User: The target is a bacterial EthD domain-containing protein: MIKISFLYPHSKGGKFDMDYYLQRHMPRAIALFGAHPGYRGVAVERGLGAGAPGSDPAFTVMCHFLFESVPDFVAAAKAAGNELQLDIPNYTDAVPVVQISEVLTIG

The starting nanobody, numbered sequentially along its chain, is: EVQLVESGGGLVQPGGSLTLSCAASGFTFSSLGFAWYRQAPGKKRELVAFIYSDGNTFYMDSVKGRFTISRDNAKNSVYLQMNSLRAEDTAVYYCAAERAYILRLSWGQGTLVTVSS

Computed backbone of the complex, before any changes:
């Protein structure tokens, strides 16, 4: 199982419209990716802070998609086209950092 | 948890119309988003249309102008009105629900639509 993480960096004065993201963007993403047999789920996380008390988080929001394999994700992303990427300016001015990881353990 | 039962599939001629229904239970209907998907023989399952919990919709290009998704919160039901049907619309059609707290799809069993001259 692999995880695809979209990590939205925190910046002072940065914008992130959480209502649009949760009510418009993410349901659309799930509908587009959920057609693929390799899709396993998604988690969305709001950054609460870094390790030091009261410190700003490194990432305002993180989104983690779960897929059976990297080829499954690549196929799903190709079928979705660039629709989800074009929607990013509707909820943030951040450029997400994208990472693909192998899931080694689940707690 | 969410249970979905599709109905209304059948044989129809090209250019014809058909209404699919999806009855939902096991969760608060008004809080769910719903989608129709289809899978033709030997093809990948594809999204057809989606309806948000507030009634906003979106459609894939292949069905825009021909298909309409709708919901009736009083009847816990979702519908797909299919007009101007074509042979390439032949598929098993599935209803799916998005649950708010785990952001995963729950699936119905499917209903067959055959468009044949």
């Amino acid at each position: 199982m692999i995880k695809i993480s979209f990590l939205y960096p925190h910046s002072k004065g940065g914008k992130f419209d959480m209502d649009y993201y949760l009510q418009r963007h993410m349901p659309r993403a799930i509908a587009l990716f959920g057609a693929h047999p390799g899709y396993r789920g998604v988690a969305v996380e709001r950054g609460l802070g870094a390790g030091a008390p009261g410190s700003d988080p490194a990432f305002t929001v993180m989104c983690h998609f779960l897929f059976e394999s990297v080829p499954d994700f690549v196929a799903a992303a190709k079928a979705a086209g660039n629709e989800l990427q074009l929607d990013i300016p509707n909820y943030t001015d951040a450029v997400p950092v994208v990472q693909i990881s192998e899931v080694l353990t689940i707690g | 948890e969410v249970q979905l039962v599709e109905s209304g599939g059948g044989l129809v001629q090209p250019g014809g119309s058909l209404t699919l229904s999806c009855a939902a239970s096991g969760f608060t209907f008004s809080s769910l988003g719903f989608a129709w998907y289809r899978q033709a023989p030997g093809k990948k399952r594809e999204l057809v249309a989606f309806i948000y919990s507030d009634g906003n919709t979106f459609y894939m290009d292949s069905v825009k102008g021909r298909f309409t998704i709708s919901r009736d919160n009083a009847k816990n039901s979702v519908y797909l009105q299919m007009n101007s049907l074509r042979a390439e619309d032949t598929a098993v059609y599935y209803c799916a629900a998005e649950r708010a707290y785990i952001l995963r799809l729950s699936w119905g069993q499917g209903t067959l639509v055959t468009v044949s001259s």

Advisor: Every structure and binding outcome here comes from computation, and none from experiment.

User: What do F50L and F58E do together in the binder's CDR2?

Advisor: This candidate is predicted to bind far more weakly than the start, which remains the baseline. Binder F50 lies against target P27 and A31, and binder F58 against target R28, all on one helix. Removing both rings probably takes away too much packing surface, but the candidate has no reliable pose to show which loss matters more.

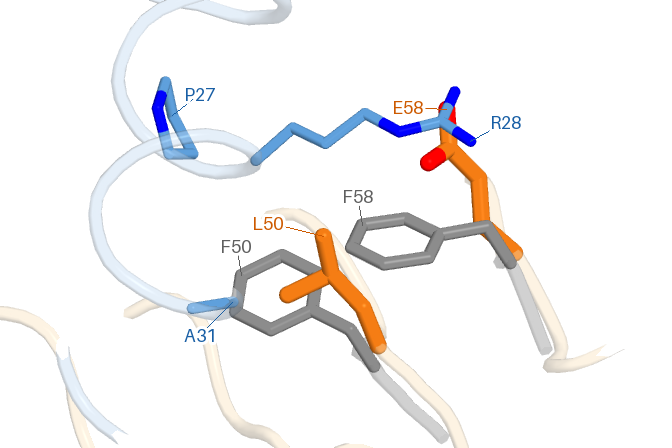
F50L and F58E beside target P27, R28 and A31, with old side chains gray, new ones orange and target residues blue. Only one of the repeated predictions is pictured each time, with dashes for its possible hydrogen bonds; the discussion ignores those that don't recur across predictions.

User: How about Y52D in CDR2 with R104Q in CDR3?

Advisor: The pair is predicted to be severely damaging and is dropped. Binder Y52 rests on target Q23, R24 and P27 and hydrogen-bonds to the R24 backbone, whereas binder R104 only grazes target R40. The new contacts are uncertain, but a short, charged aspartate seems a poor substitute for the broad tyrosine ring.

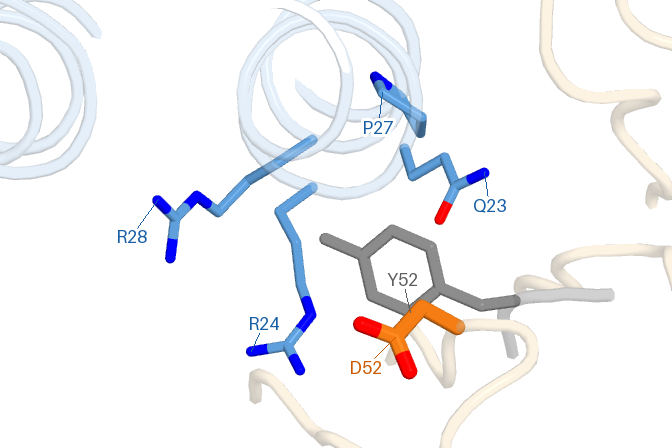
Y52D near target Q23, R24, P27 and R28.

User: And Y52L together with L103F in CDR3?

Advisor: Binding is predicted to diminish sharply, so the baseline stands. Leucine at binder position 52 is hydrophobic but has neither ring nor hydroxyl. The original binder L103 touches target I30 and V42, and without a trustworthy pose the effect of phenylalanine there cannot be read.

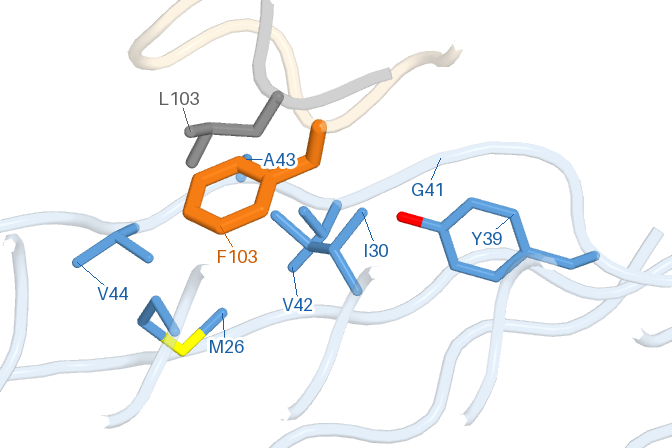
L103F laid onto the earlier design's pose, near target M26, I30, Y39, V42 and V44.

User: What does Y52R do alone?

Advisor: It is predicted to be highly damaging, and Y52 stays. No dependable pose emerges, but this single edit shows that the position matters in itself. Arginine presumably cannot reproduce the ring's fit against target P27, and it would bring positive charge close to target R24.

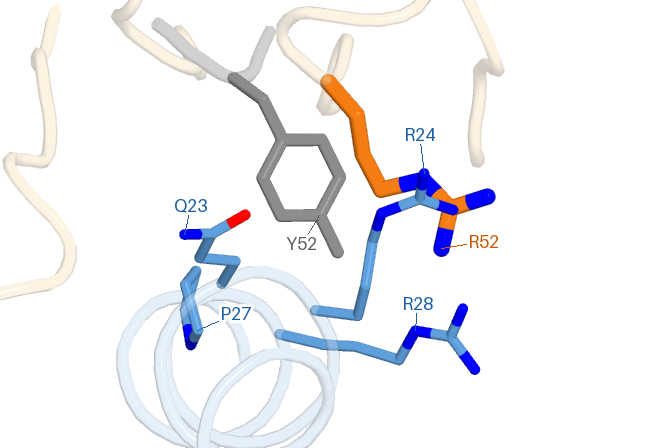
Y52R with target Q23, R24, P27 and R28.

User: What about Y52M with R104T?

Advisor: This candidate is also predicted to bind much more weakly and is set aside. It cannot be placed on the target with confidence. Aspartate, leucine, arginine and methionine differ widely, which suggests that binder position 52 depends on tyrosine's particular shape and hydrogen bonding, although only arginine appears without a second edit.

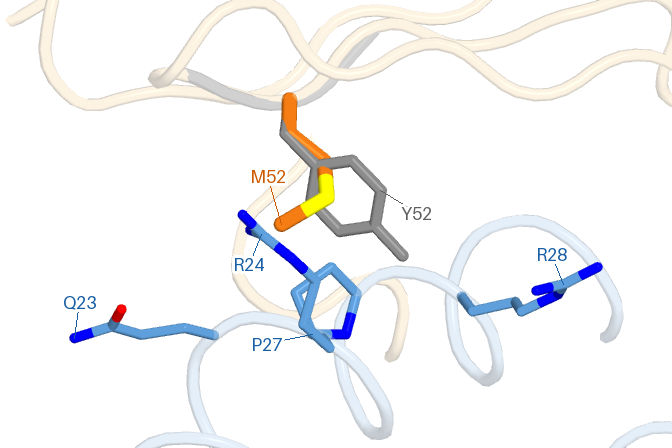
Y52M laid onto the earlier design's pose, beside target Q23, R24, P27 and R28.

User: How do A100V and Y101R in CDR3 fare?

Advisor: They are predicted to boost binding, and both enter the baseline. Neither original residue holds a steady contact with the target. Afterwards, binder V100 just brushes target Q23, binder R101 still has no lasting partner, and framework W107 gains contact with target A35. These contacts explain little, so the effect may be indirect, through the loop's shape.

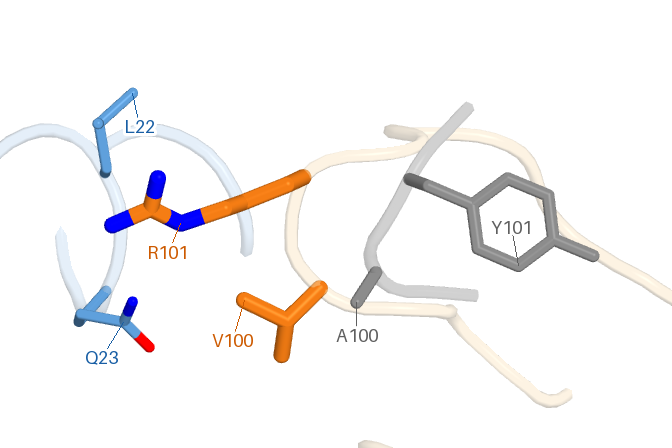
A100V and Y101R near target L22 and Q23, with the old binder laid onto the new pose.

User: From that baseline, what do F50V and L103Q do?

Advisor: Together they are predicted to diminish binding greatly, and neither is kept. In the baseline, binder F50 covers target P27 and A31, and binder L103 meets target M26, I30 and V42. The candidate's pose is unresolved, but shrinking one side chain and making the other polar plausibly weakens both hydrophobic contacts.

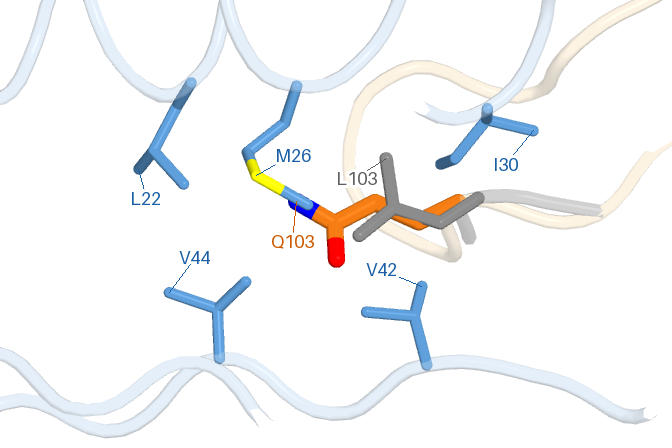
L103Q among target L22, M26, I30, V42 and V44.

User: What happens with D54Q in CDR2 plus L103F?

Advisor: The candidate is predicted to bind more weakly, leaving the baseline in place. Binder D54 forms a salt bridge with target R24, which glutamine exchanges for a hydrogen bond to target Q23. Binder F103 keeps leucine's partners and also reaches target L22 and P27. The lost charge pair may outweigh that extra packing.

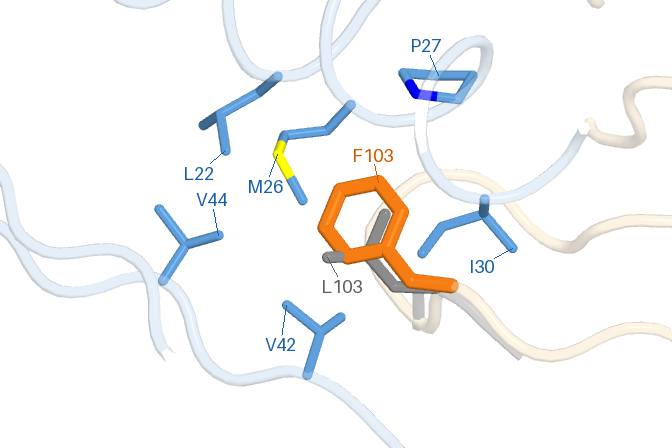
L103F beside target L22, M26, P27, I30, V42 and V44.

User: And N56G in CDR2?

Advisor: It is predicted to be tolerated, with binding about the same, so the baseline keeps N56. That asparagine leans on target R24, while glycine makes no persistent contact. The contact apparently contributes little.

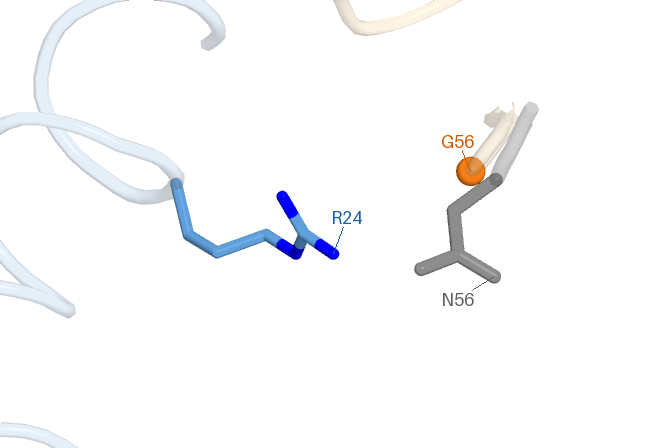
N56G next to target R24.

User: What about S53T in CDR2 with L103F?

Advisor: This candidate is predicted to bind more tightly and becomes the baseline. Binder position 53 has no steady target contact as serine or threonine. Binder F103 spans target L22, M26, P27 and I30 on the helix and V42 on a strand, and gains a backbone hydrogen bond to target Y39. The larger ring probably fills this hydrophobic patch more fully, though S53T may contribute. The result also points toward D54Q as the liability in the earlier pairing.

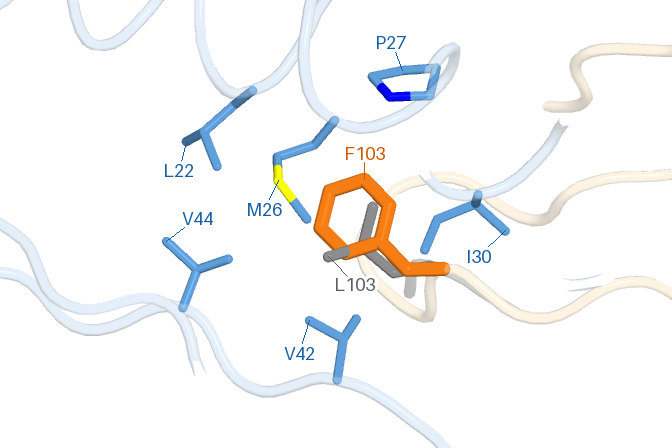
L103F with target L22, M26, P27, I30, V42 and V44.

User: What comes of F50W with E98I in CDR3?

Advisor: The combination is predicted to be very damaging and is not carried forward. Binder W50 touches target P27 and A31, just as phenylalanine does. Binder E98 contacts target P27 and I30, but isoleucine retains only I30, and binder F103 loses its hydrogen bond to target Y39. A bulkier ring or a branch near the backbone may disturb the fit, though these modest changes do not fully explain so large a drop.

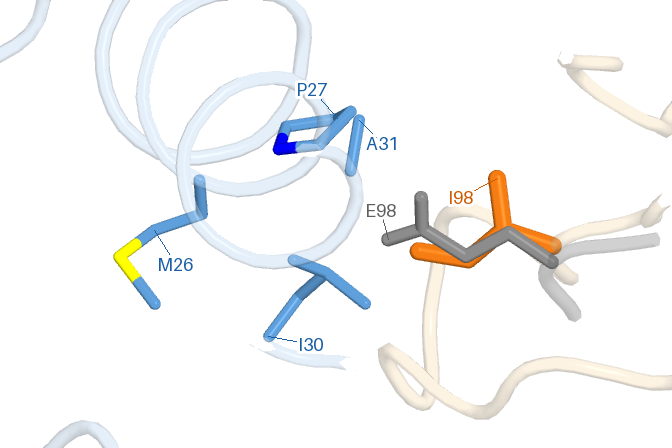
E98I near target M26, P27, I30 and A31.

User: How about E98H and L105F, both in CDR3?

Advisor: These edits are predicted to diminish binding, so the baseline holds. Binder H98 keeps target P27 but loses I30. Binder L105 lies along target I30, G34 and A35, whereas phenylalanine meets I30 and A31. Framework R45 gains a hydrogen bond to the target's A35 backbone, but binder F103 loses its contact with target P27 and its bond to Y39. The new rings may shift how CDR3 sits.

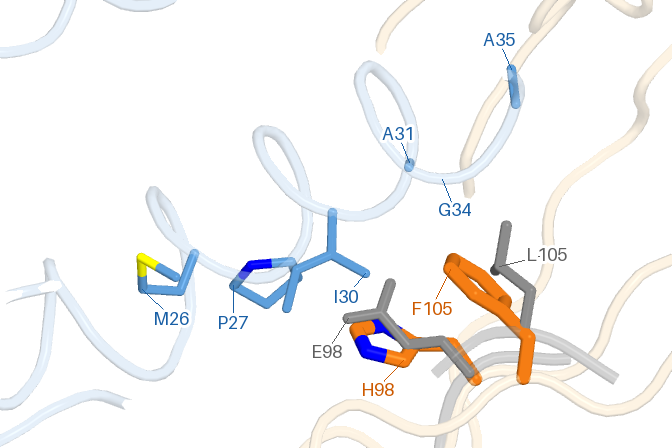
E98H and L105F beside target M26, P27, I30, A31, G34 and A35.

User: What does N56G do on the current baseline?

Advisor: Predicted binding is again essentially unchanged, and the edit is not adopted. Binder N56 rests against target R24, which glycine scarcely reaches. This supports the idea that the side chain is dispensable.

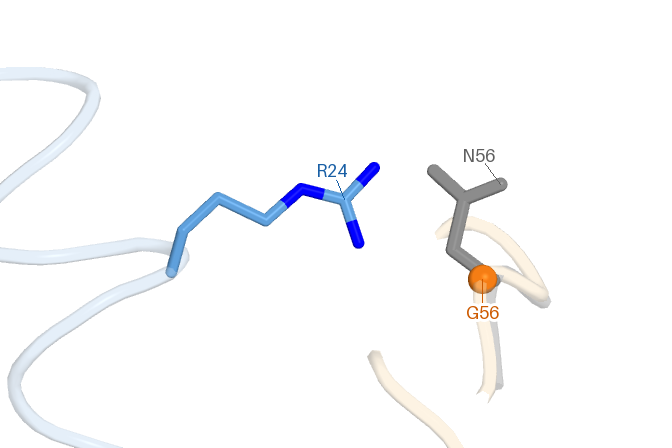
N56G alongside target R24.

User: And Y52W with D54Y?

Advisor: The candidate is predicted to bind far more weakly and is discarded. Both original binder residues engage target R24: Y52 through packing and a bond to its backbone, D54 through the salt bridge. No credible pose results, but the edits remove the hydroxyl at 52 and the charge at 54 while adding bulk. Aromatic character alone seems insufficient here.

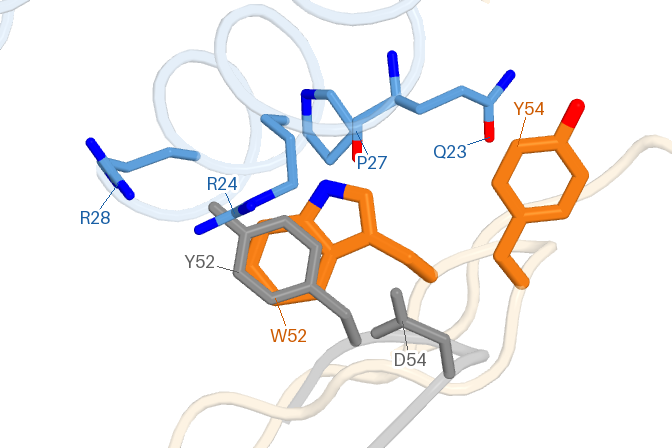
Y52W and D54Y near target Q23, R24, P27 and R28.

User: What does E98L do by itself?

Advisor: It is predicted to be advantageous and joins the baseline. Leucine keeps glutamate's contacts with target P27 and I30. Binder F103 now reaches target V44, although it loses its bond to target Y39, and binder L105 leaves target A35. Leucine probably suits this nonpolar surface by covering it without burying a charge. Shape may matter too, since isoleucine and histidine each lose part of that contact, albeit alongside other edits.

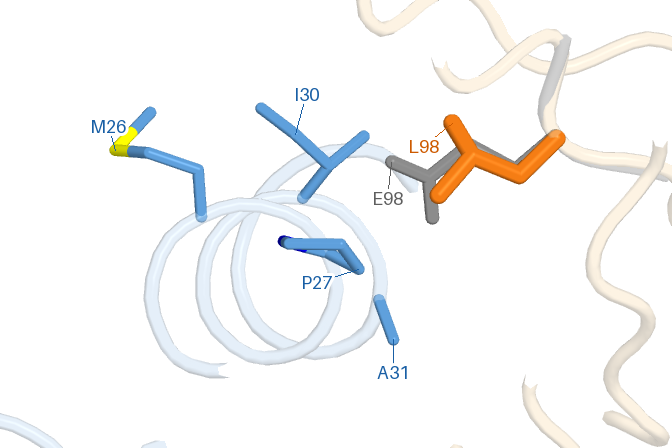
E98L with target M26, P27, I30 and A31.

User: How does N56D fare?

Advisor: The edit is predicted to be tolerated, with no clear gain, so N56 remains. Aspartate only skims target R24, where asparagine makes fuller contact. An acid near an arginine does not guarantee a salt bridge, and binder D54 already pairs with this one.

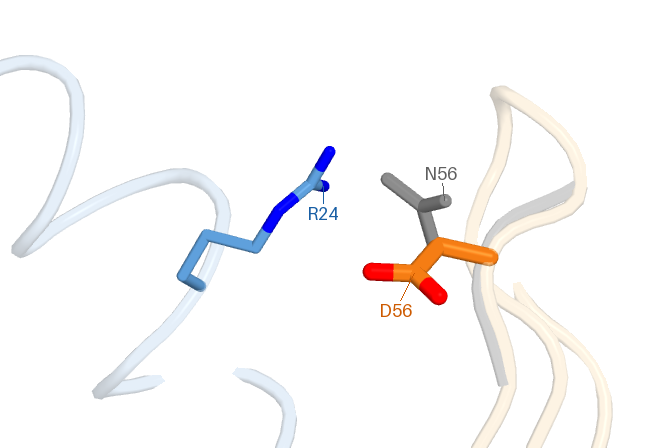
N56D beside target R24.

User: What about F50L with L105I?

Advisor: This candidate is predicted to bind more weakly, and the baseline is unchanged. Binder I105 retains leucine's contacts with target I30 and G34, but binder L50 meets target R28 instead of P27 and A31. Binder Y52 gains a hydrogen bond to target R28, binder F103 loses target P27, and binder F58 and D61 approach target E83. That suggests a shifted pose, with possible repulsion between the two acids.

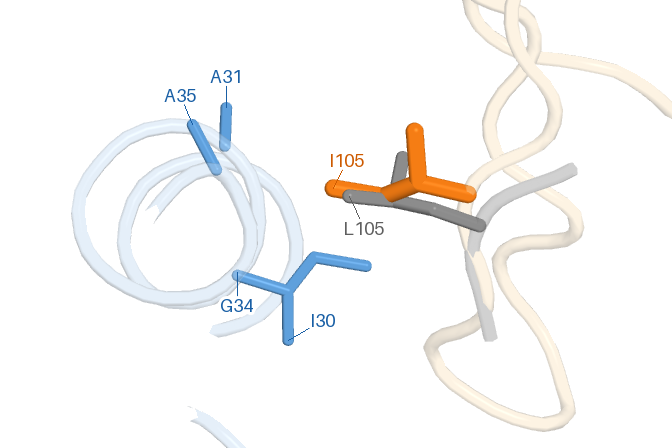
L105I near target I30, A31, G34 and A35.

User: And F58W alone?

Advisor: It is predicted to be damaging, so F58 stays. Tryptophan keeps the contact with target R28, adds target L32 and E83, and hydrogen-bonds to E83. However, framework M60 loses its contact with target L32. The larger ring may displace a useful neighbor, so added contacts need not mean a better fit.

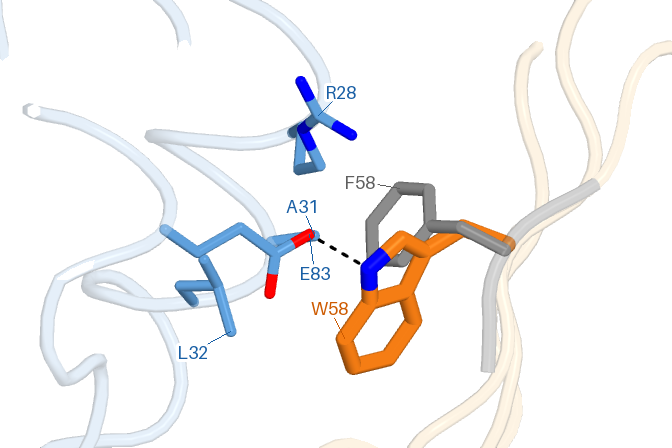
F58W among target R28, A31, L32 and E83.

User: Which candidate ranks highest overall?

Advisor: The one carrying S53T, E98L, A100V, Y101R and L103F. It is predicted to bind far more tightly than the start, with a confidently modelled interface.

Its sequence is: EVQLVESGGGLVQPGGSLTLSCAASGFTFSSLGFAWYRQAPGKKRELVAFIYTDGNTFYMDSVKGRFTISRDNAKNSVYLQMNSLRAEDTAVYYCAALRVRIFRLSWGQGTLVTVSS

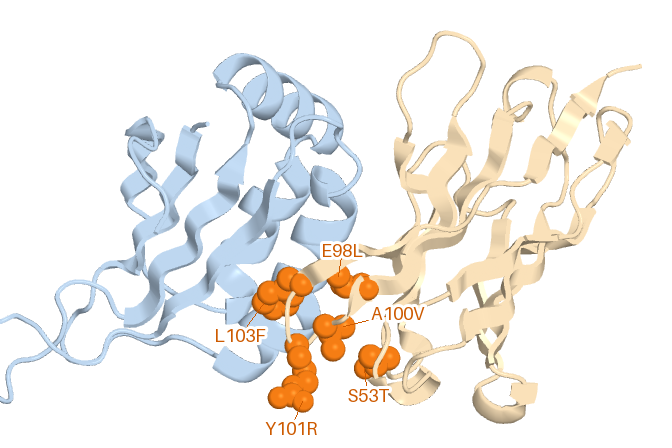
The whole final complex, with the target pale blue, the binder pale orange and side chains that differ from the start as orange spheres.

User: What does this target want from a binder?

Advisor: The predictions favor close hydrophobic cover of the target helix from L22 to G34, with polar anchoring at R24. In CDR2, that means tyrosine at 52 against target R24 and P27, aspartate at 54 for the salt bridge, and phenylalanines at 50 and 58 over target P27, A31 and R28. Framework Y37 hydrogen-bonds to the target's A31 backbone, while framework L47, M60 and W107 cover target A31, L32 and A35.

In CDR3, they favor leucine at 98 on target P27 and I30, phenylalanine at 103 reaching from the helix to target V42 and V44, and leucine at 105 beside target I30 and G34. Only E98L shows its predicted benefit alone, as the other retained edits come in pairs. Binder position 56 accepts glycine or aspartate with little effect.

The predictions argue against replacing binder Y52 or enlarging F58. With less certainty, because the edits are paired, they also disfavor resizing binder F50, removing the charge at 54 or putting a polar side chain at 103.